# Fitting a nanobody to a Micrococcaceae phosphatase

Let us begin with a leucine. It sat on a helix of our target, a phosphatase from Micrococcaceae, offering a greasy side chain to two loops of the starting nanobody at once.

The target sequence: MKIHAAAPGRALRTFTVDALLFDLDGTLIDSTPATERAWRLWGERMGLEGFRYGSHGMPAQALVTRHIEPKRQAEAFELIKALELADTGGVVRKDGAVELLASLPAGSWTIVTSCTLDLALARMAAAGVARPEHLVTADQVLDGKPHPEPFLLGASRLGVDISRCLVVEDAPAGLTSGRAAGAVTLAVVGTQMASELDADHTVHSLADVSATRLPDGRIQVSLRPAG

The starting nanobody: QVQLVESGGGLVQAGGSLRLSCAASGFTVRNNFMHWYRQAPGKEREWVAAITPRSGSTHYADSVKGRFTISRDNAKNTVYLQMNSLKPEDTAVYYCNVRILIGGDRGLSYWGQGTQVTVSA

In silico complex, binder last:
């Protein structure tokens, strides 16, 4: 039993949703060491002198198109996908992530990730995060974050209205995607400063978030806001 | 056989209106994610609007929000795009799209042939 032993200071916020839609990287798992190694090798293999991975929150496609001439972009994109898939060393769960997921009823949540299916499964296995029934991956959408399509698909597959969902994200592109979809948004502070995240709610950690199923089947979310 | 046939395009002056139609066969529009996209000459395809399965909630790109309305008629298995307050930058070929999931893991897109919209200054 986790008693809310709320220390004085930060007031709990409580609200009700029908489902939660979680980002993977930076939200449920920390994949930073693996991501940095993959992009470093990518820069070396593509012949990019002085390339440094530091564009937090930028999608892989944007990085490739930014740094690689058009006729090499397909090759460059295939390379980064292979390098990321080959190396999940150091990928771990984020604090509170597994506990929160375990507290949610089946069918009330899913993961919506910019990873391909294979990469998502490899990283989730490395971090001990269970695969949800209706996992949404890059393989299933035409347009990724910040486009609303991924979260709209996630809500659709769960059979719920996106306006009654909580999108949980750590990156500006993902929060933009969730807001454009019409969801309630929760930012988890990570590599981005809290002031750089535009969301309805913000927490320092998923350990500050709890969920309880209500008698009507909805989910009551309780959290301690950051700042 | 999944088919999407767009119609209703044409030439219109800025400030005018057009209504596009997308007649669908081989699947039920009510049960599937329906989209409108557009592509101007020399530019990449751009998402315009979507209507979700069952609930029918509607979603729009910022560039068209407030001016365009996506809707559907389930009895006619048809999706519409009502375009008001048209601007020259809305000039494009407009495509209807459906995303159909195979086995729950892979999405396949089906496209219509497109209908030209030209907005003169």
């Amino acid at each position: 039993m986790k008693i809310h032993a709320a220390a004085p200071g930060r007031a709990l916020r409580t609200f009700t949703v029908d489902a939660l839609l979680f980002d993977l990287d930076g939200t449920l798992i920390d994949s930073t060491p693996a991501t940095e190694r993959a992009w470093r090798l990518w820069g070396e293999r593509m012949g990019l002198e002085g390339f440094r991975y530091g564009s937090h929150g930028m999608p892989a496609q944007a990085l490739v198109t930014r740094h690689i001439e058009p006729k090499r972009q397909a090759e460059a994109f295939e390379l980064i996908k292979a390098l990321e898939l080959a190396d999940t060393g150091g990928v771990v769960r984020k604090d509170g992530a597994v506990e929160l997921l375990a507290s949610l009823p089946a069918g009330s949540w899913t993961i919506v990730t910019s990873c391909t299916l294979d990469l998502a499964l490899a990283r989730m296995a490395a971090a001990g995060v269970a695969r949800p029934e209706h996992l949404v991956t890059a393989d299933q959408v035409l347009d990724g974050k910040p486009h609303p399509e991924p979260f709209l698909l996630g809500a659709s597959r769960l059979g719920v209205d996106i306006s009654r969902c909580l999108v949980v994200e750590d990156a500006p592109a993902g929060l933009t995607s969730g807001r454009a979809a019409g969801a309630v948004t929760l930012a988890v502070v990570g590599t981005q400063m809290a002031s750089e995240l535009d969301a309805d709610h913000t927490v320092h950690s998923l350990a500050d978030v709890s969920a309880t199923r209500l008698p009507d089947g909805r989910i009551q979310v309780s959290l301690r806001p950051a700042g | 056989q999944v088919q999407l046939v767009e119609s209703g395009g044409g030439l219109v002056q800025a400030g005018g209106s057009l209504r596009l139609s997308c007649a669908a066969s081989g699947f039920t529009v009510r049960n599937n994610f329906m989209h409108w996209y557009r592509q101007a000459p020399g530019k990449e395809r751009e998402w315009v609007a979507a209507i979700t399965p069952r609930s029918g909630s509607t979603h729009y790109a910022d560039s068209v929000k407030g001016r365009f309305t996506i809707s559907r008629d389930n009895a006619k298995n048809t999706v519409y795009l009502q375009m008001n307050s048209l601007k020259p930058e809305d000039t494009a070929v407009y495509y209807c799209n459906v995303r159909i999931l195979i086995g729950g893991d892979r999405g396949l897109s089906y496209w219509g042939q497109g209908t030209q919209v030209t907005v003169s200054a």

Every structure and every shift in binding here was computed, and none was measured. Numbering runs sequentially along each chain, with no antibody scheme.

That leucine was target Leu152, touched by the binder's Phe33 in CDR1 and His59 in CDR2. In CDR3, Arg99 formed a salt bridge with target Glu149. The framework joined in too: Tyr37 and Trp111 lay against target Leu142, and Trp47 against target His147 and Pro148. This was our initial working design, meaning the best so far, on which each mutant was built and against which it was judged.

## Phe33Ile, Pro53Tyr, Asp105His and Arg106Tyr

With Phe33Ile, Pro53Tyr, Asp105His and Arg106Tyr, predicted affinity was far lower. Phe33 had covered target Leu152 and Leu153, Pro53 had touched target Ser156, and Asp105 had paired with target Arg131. Histidine lacks the negative charge for that pairing, but with no reliable pose for the mutant, we could not single out a cause.

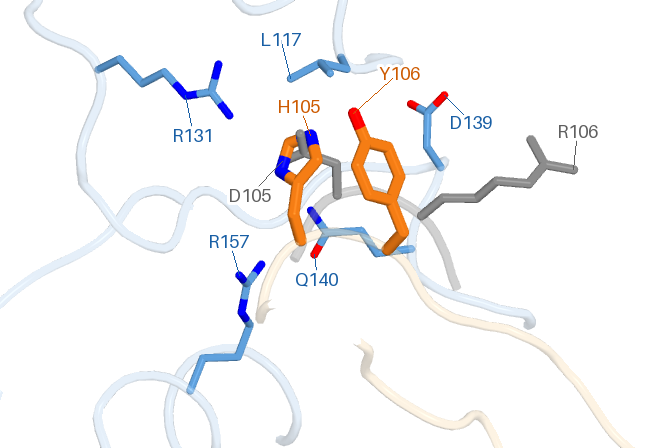
Asp105His and Arg106Tyr near target Arg131, Asp139 and Gln140, with old side chains gray, new ones orange and target residues blue. Throughout, dashed lines are the polar contacts of just the one model drawn; the discussion ignores those that don't recur across predictions.

## Phe33Leu and His59Pro

Together, Phe33Leu and His59Pro were expected to enhance affinity. Leu33 kept target Leu152 but let go of Leu153. Pro59 still rested on target Leu152 and Ala181, without histidine's hydrogen bond to the Ala181 backbone, and binder Ser57 gained a hydrogen bond to target Asp161. Perhaps the compact ring suited this nonpolar patch. Both changes entered the working design.

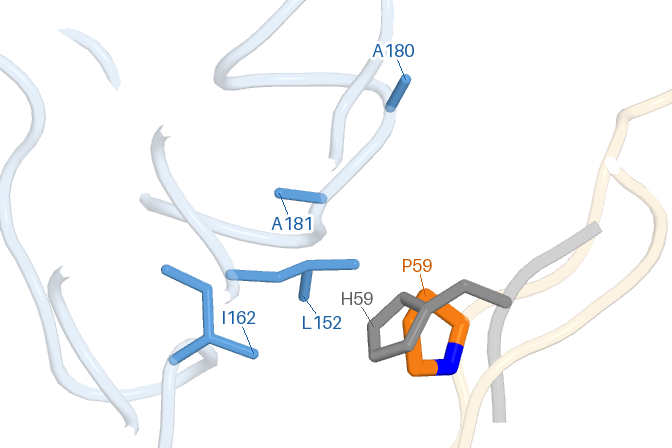
His59Pro beside target Leu152 and Ala181.

## Pro53Met and Ser57Lys

Pro53Met with Ser57Lys sent computed binding sharply down. These CDR2 positions had touched target Ser156 and hydrogen-bonded to Asp161, respectively. You might expect lysine to welcome an aspartate, yet the mutant could not be placed with confidence. Two long, flexible side chains may have fitted poorly where small ones had sat.

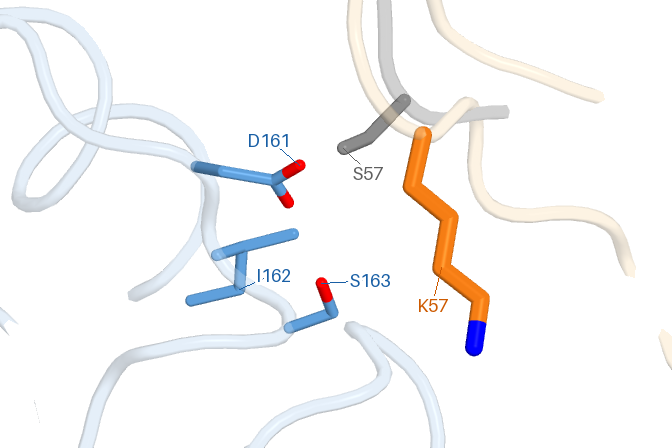
Ser57Lys near target Asp161, Ile162 and Ser163.

## Leu33Pro and Leu101Asp

The mutant carrying Leu33Pro and Leu101Asp was predicted to bind far more weakly, and it had no dependable pose. Leu33 had met target Leu152, while Leu101 in CDR3 had lain against target Gln140 and Arg157. Proline may have distorted CDR1, and aspartate is costly to strip of water, even near an arginine.

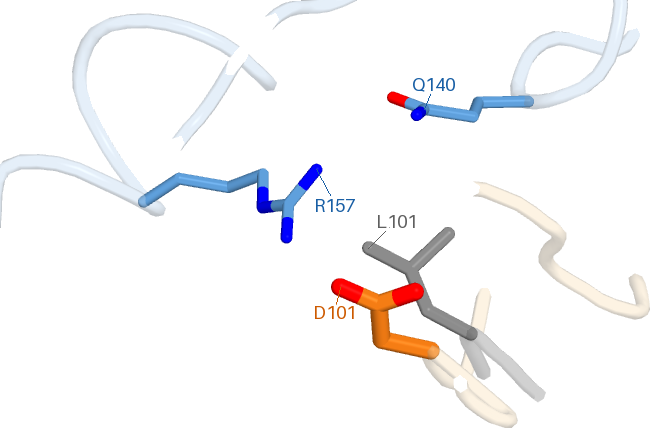
Leu101Asp with target Gln140 and Arg157.

## Leu33His and Arg106Tyr

Leu33His plus Arg106Tyr was predicted to be severely damaging, leaving the binder's placement uncertain. Arg106 had only grazed target Asp139 and Gln140, so it was tempting to blame a polar histidine facing target Leu152. Neither change was tried alone, however.

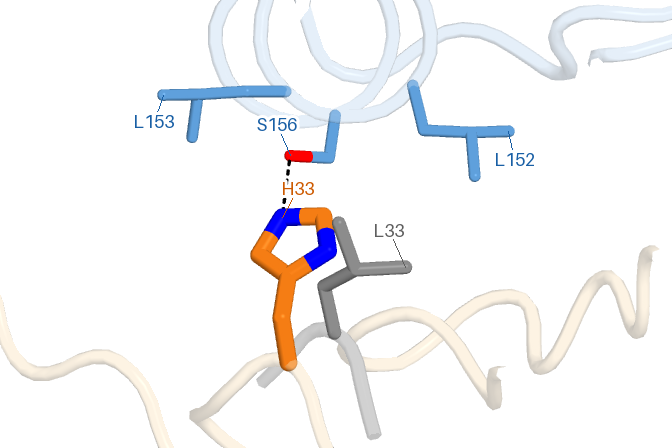
Leu33His near target Leu152, Leu153 and Ser156.

## Leu33Gln, Ser57Gly, Gly104Ser and Arg106Gly

Combining Leu33Gln, Ser57Gly, Gly104Ser and Arg106Gly was expected to reduce affinity greatly. No convincing complex emerged, so consider what had been there. Leu33 had offered a nonpolar surface, Ser57 a hydroxyl for target Asp161, and Gly104 backbone hydrogen bonds to target Gln140 and Arg157. Any of these could have suffered.

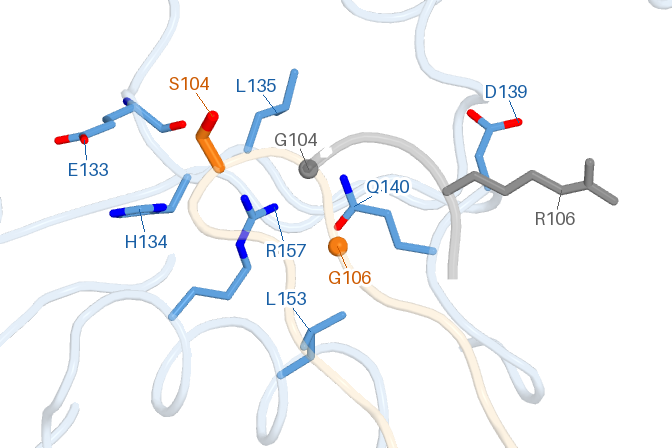
Gly104Ser and Arg106Gly near target Asp139, Gln140 and Arg157.

## Thr58Ser

With Thr58Ser alone, predicted affinity was higher. Neither residue made a lasting contact with the target, although binder Leu33 now reached target Leu153. Removing a methyl group from CDR2 may have let its neighbors settle, but the contacts gave no direct explanation. Ser58 joined the working design.

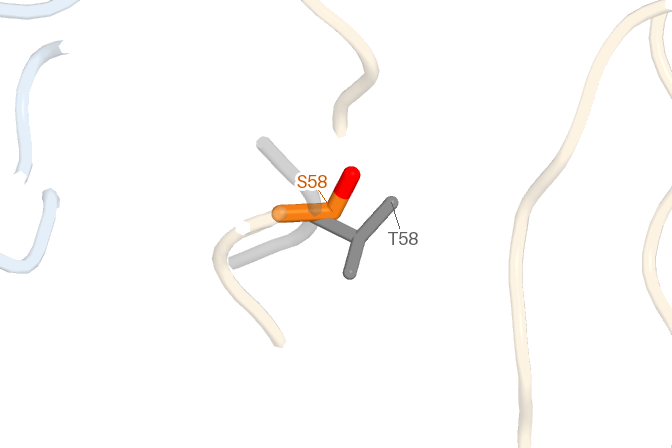
Thr58Ser, with no target residue close enough to be drawn.

## Leu33Trp, Arg54Ser, Pro59His and Gly107Leu

After Leu33Trp, Arg54Ser, Pro59His and Gly107Leu, computed binding went down steeply, with no trustworthy pose. Leu33 and Pro59 had shared target Leu152, Arg54 had reached target Gly159 and Val160, and Gly107 had bonded backbone to backbone with target Asp139. Enlarging three of these residues plausibly crowded the interface.

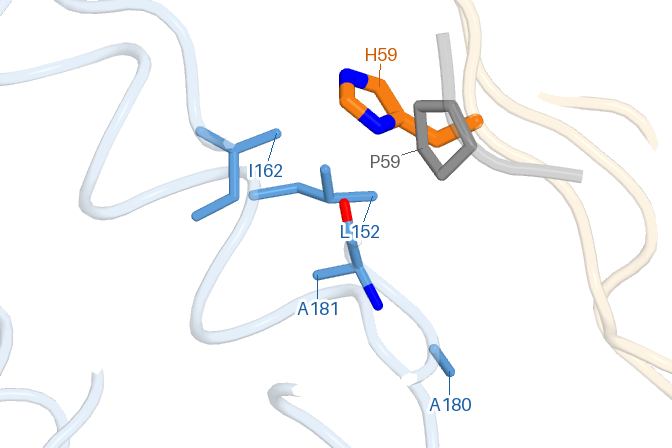
Pro59His beside target Leu152, Ile162 and Ala181.

## Thr52Tyr and Ser109Gly

Thr52Tyr and Ser109Gly left predicted affinity much lower and the pose unresolved. Thr52 had merely brushed target Leu152, as Ser109 had target Leu142. A light contact need not mean spare room: tyrosine may have been too large, or glycine may have loosened CDR3.

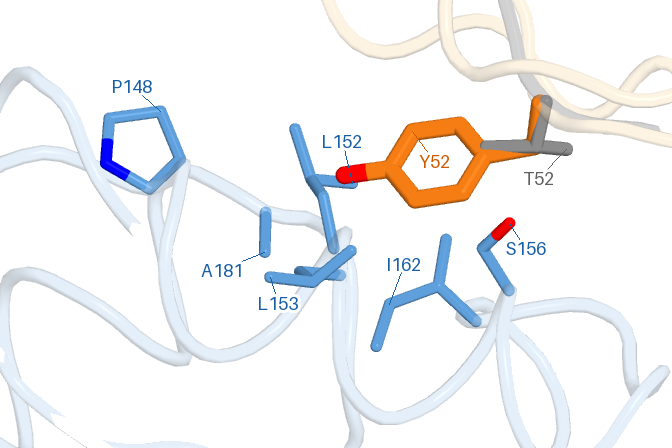
Thr52Tyr near target Leu152, Leu153 and Ser156.

## Gly56Trp

Gly56Trp was predicted to be tolerated, with affinity about the same. This CDR2 position kept its backbone hydrogen bond to target Asp161, and the new ring leaned on that same residue. An aromatic face probably had little to gain from a carboxylate. The working design kept glycine.

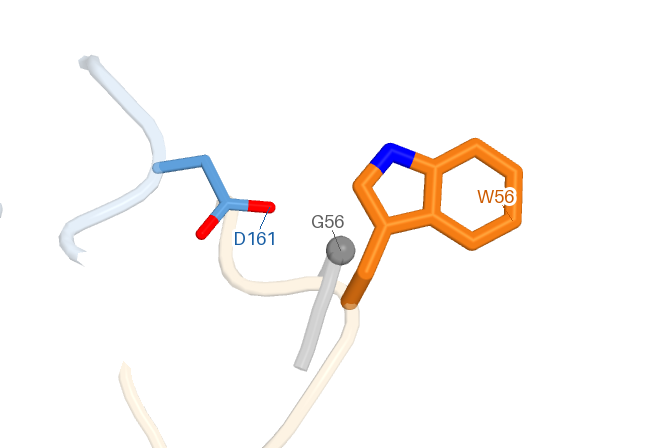
Gly56Trp beside target Asp161.

## His35Val and Gly107Ser

His35Val with Gly107Ser was predicted to be highly damaging. His35 in CDR1 had lightly touched target Glu149 and Leu152, whereas valine held neither. Ser107 bonded to the backbone of target Gln140, replacing glycine's bond to Asp139. Binder Leu101 and Gly104 lost Gln140 while Asp105 picked it up, suggesting an unfavorable shift of CDR3.

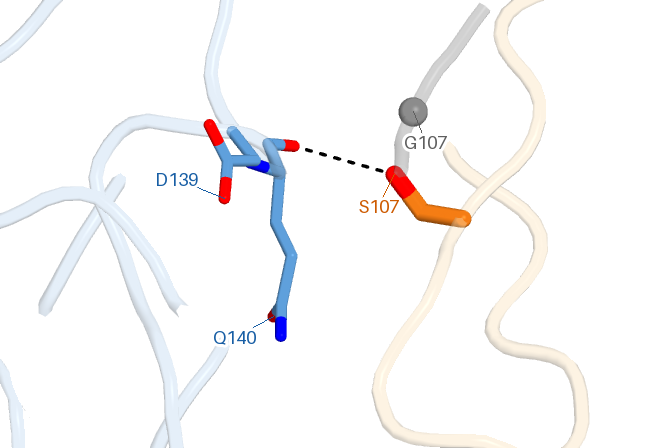
Gly107Ser with target Asp139 and Gln140.

## Gly56Lys and Leu101Tyr

Given Gly56Lys and Leu101Tyr, the nanobody was predicted to bind much more weakly. Position 56 lost its backbone bond to target Asp161, though binder Ser55 gained a hydrogen bond there. Tyr101 added contact with target Leu153 and a bond to the Gln140 backbone. But two CDR3 backbone bonds vanished, from Gly104 to target Gln140 and from Gly107 to target Asp139. The larger ring may have displaced its own loop.

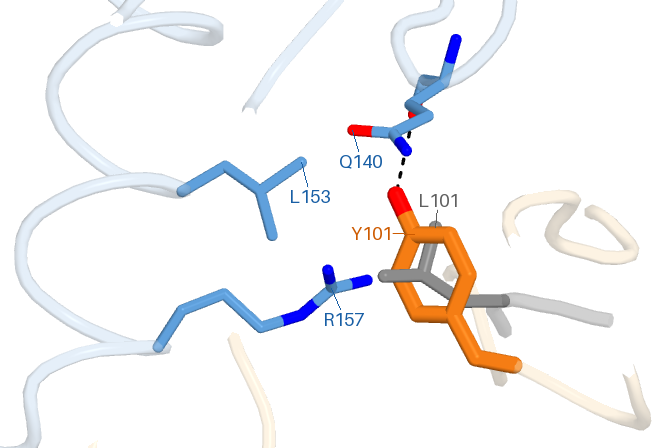
Leu101Tyr among target Gln140, Leu153 and Arg157.

## Pro59Val

Pro59Val by itself was expected to reduce affinity sharply. Valine touched target Leu152 and Ala181 just as proline had, while binder Leu33 slipped off target Leu153. That hardly explained so large an effect. Proline's restraint on the backbone may have mattered as much as its nonpolar surface.

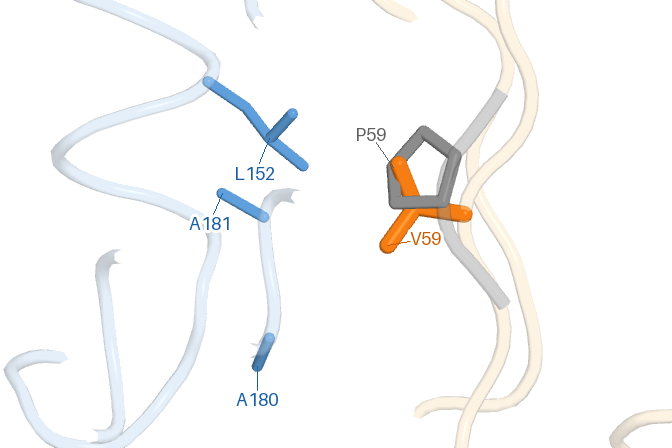
Pro59Val beside target Leu152, Ala180 and Ala181.

## Ser55Arg and Leu101Phe

For Ser55Arg with Leu101Phe, predicted affinity was lower. Arginine, like serine, only skimmed target Asp161. Phe101 added target Leu153, but the same Gly104 and Gly107 bonds disappeared as with tyrosine, and binder Arg99 traded packing against target Leu142 for Gln140. Seeing this twice strengthened the suspicion that a ring at 101 disturbed CDR3.

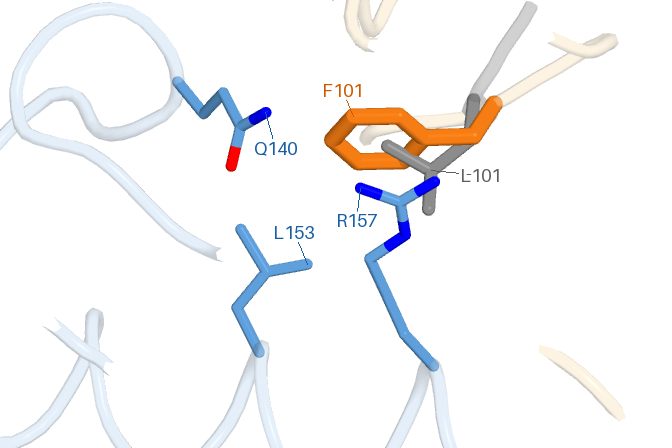
Leu101Phe among target Gln140, Leu153 and Arg157.

## Thr52Ser, Arg54Ser, Asp105Glu and Leu108Ile

With Thr52Ser, Arg54Ser, Asp105Glu and Leu108Ile, computed binding went up. Position 52 moved its faint contact from target Leu152 to Ser156. Ser54 stayed against target Gly159 and Val160 but lost arginine's bond to the Gly159 backbone. Glu105 kept target Leu117 without the salt bridge to Arg131, and position 108 still had no regular partner. These contacts did not explain the gain. All four changes went into the working design.

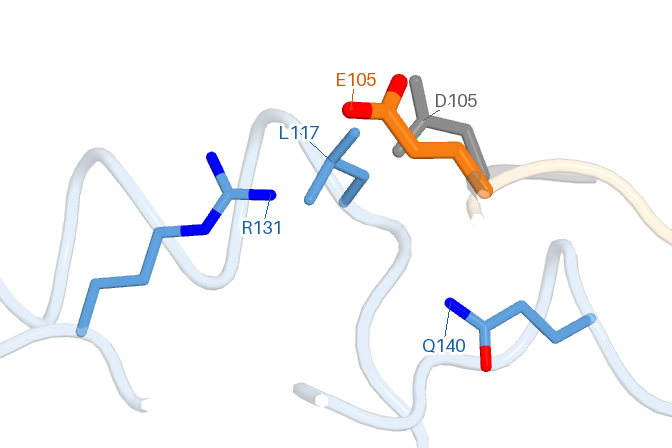
Asp105Glu near target Leu117, Arg131 and Gln140.

## Pro53Leu and Ser55Thr

The Pro53Leu and Ser55Thr mutant was predicted to bind more tightly. Leu53 made no persistent contact, while Thr55 settled against target Gly159 and Val160. Binder Ser52 and Ser54 gained hydrogen bonds to target Ser156, and binder His35 closed on target Glu149. In exchange, Ser54 left target Val160 and Gly56 lost its bond to target Asp161. Replacing proline may have let CDR2 rearrange, with threonine's methyl adding packing. Both changes were kept.

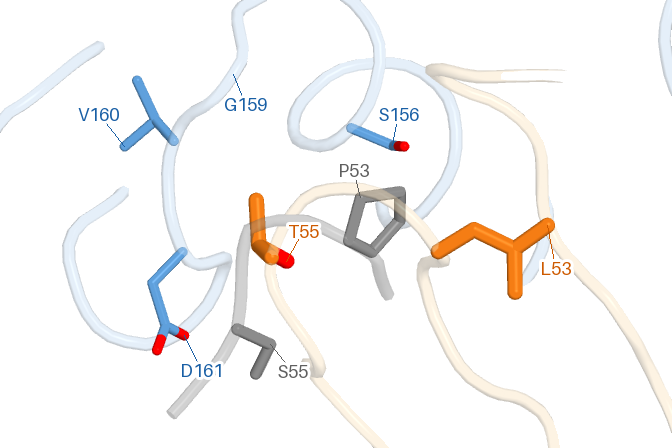
Ser55Thr and Pro53Leu near target Ser156, Gly159, Val160 and Asp161.

## What this target wanted from a binder

That mutant was the best overall, with a confidently modelled interface and predicted affinity far above the start. It carried Phe33Leu, Thr52Ser, Pro53Leu, Arg54Ser, Ser55Thr, Thr58Ser, His59Pro, Asp105Glu and Leu108Ile.

Its sequence: QVQLVESGGGLVQAGGSLRLSCAASGFTVRNNLMHWYRQAPGKEREWVAAISLSTGSSPYADSVKGRFTISRDNAKNTVYLQMNSLKPEDTAVYYCNVRILIGGERGISYWGQGTQVTVSA

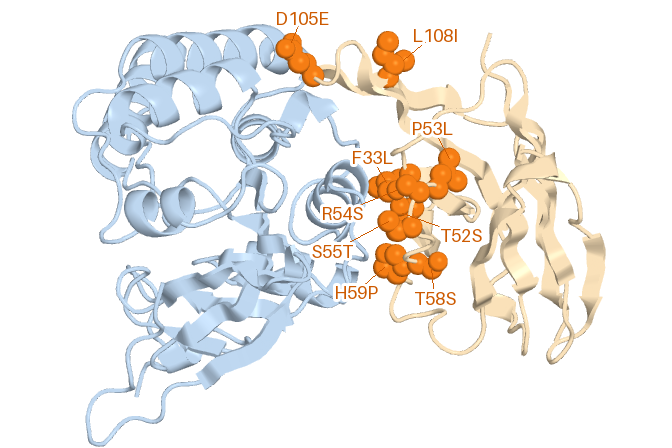
The whole final complex, target pale blue and binder pale orange, with side chains that differ from the start as orange spheres.

So let us return to our leucine. Around target Leu152, the predictions favored modest nonpolar side chains, leucine at binder position 33 and proline at 59. Along target residues 156 to 162, they favored small hydroxyl-bearing residues at binder positions 52, 54, 55 and 57, with serine behind them at 58.

In CDR3, the favored arrangement had leucine at 101, glycines at 104 and 107 making backbone bonds, and an acid at 105, whose salt bridge to target Arg131 reappeared in the final model. Binder Arg99 and the framework aromatics Tyr37, Trp47 and Trp111 also carried the interface, though they were never varied.

And what should you avoid? The predictions argued most directly against valine at 59. Less certainly, because these came with other changes, they disfavored polar or very bulky residues at 33, aromatic rings or an acid at 101, and replacing glycine at 104 or 107. Above all, they tended to favor side chains that fitted without costing CDR3 its backbone hydrogen bonds.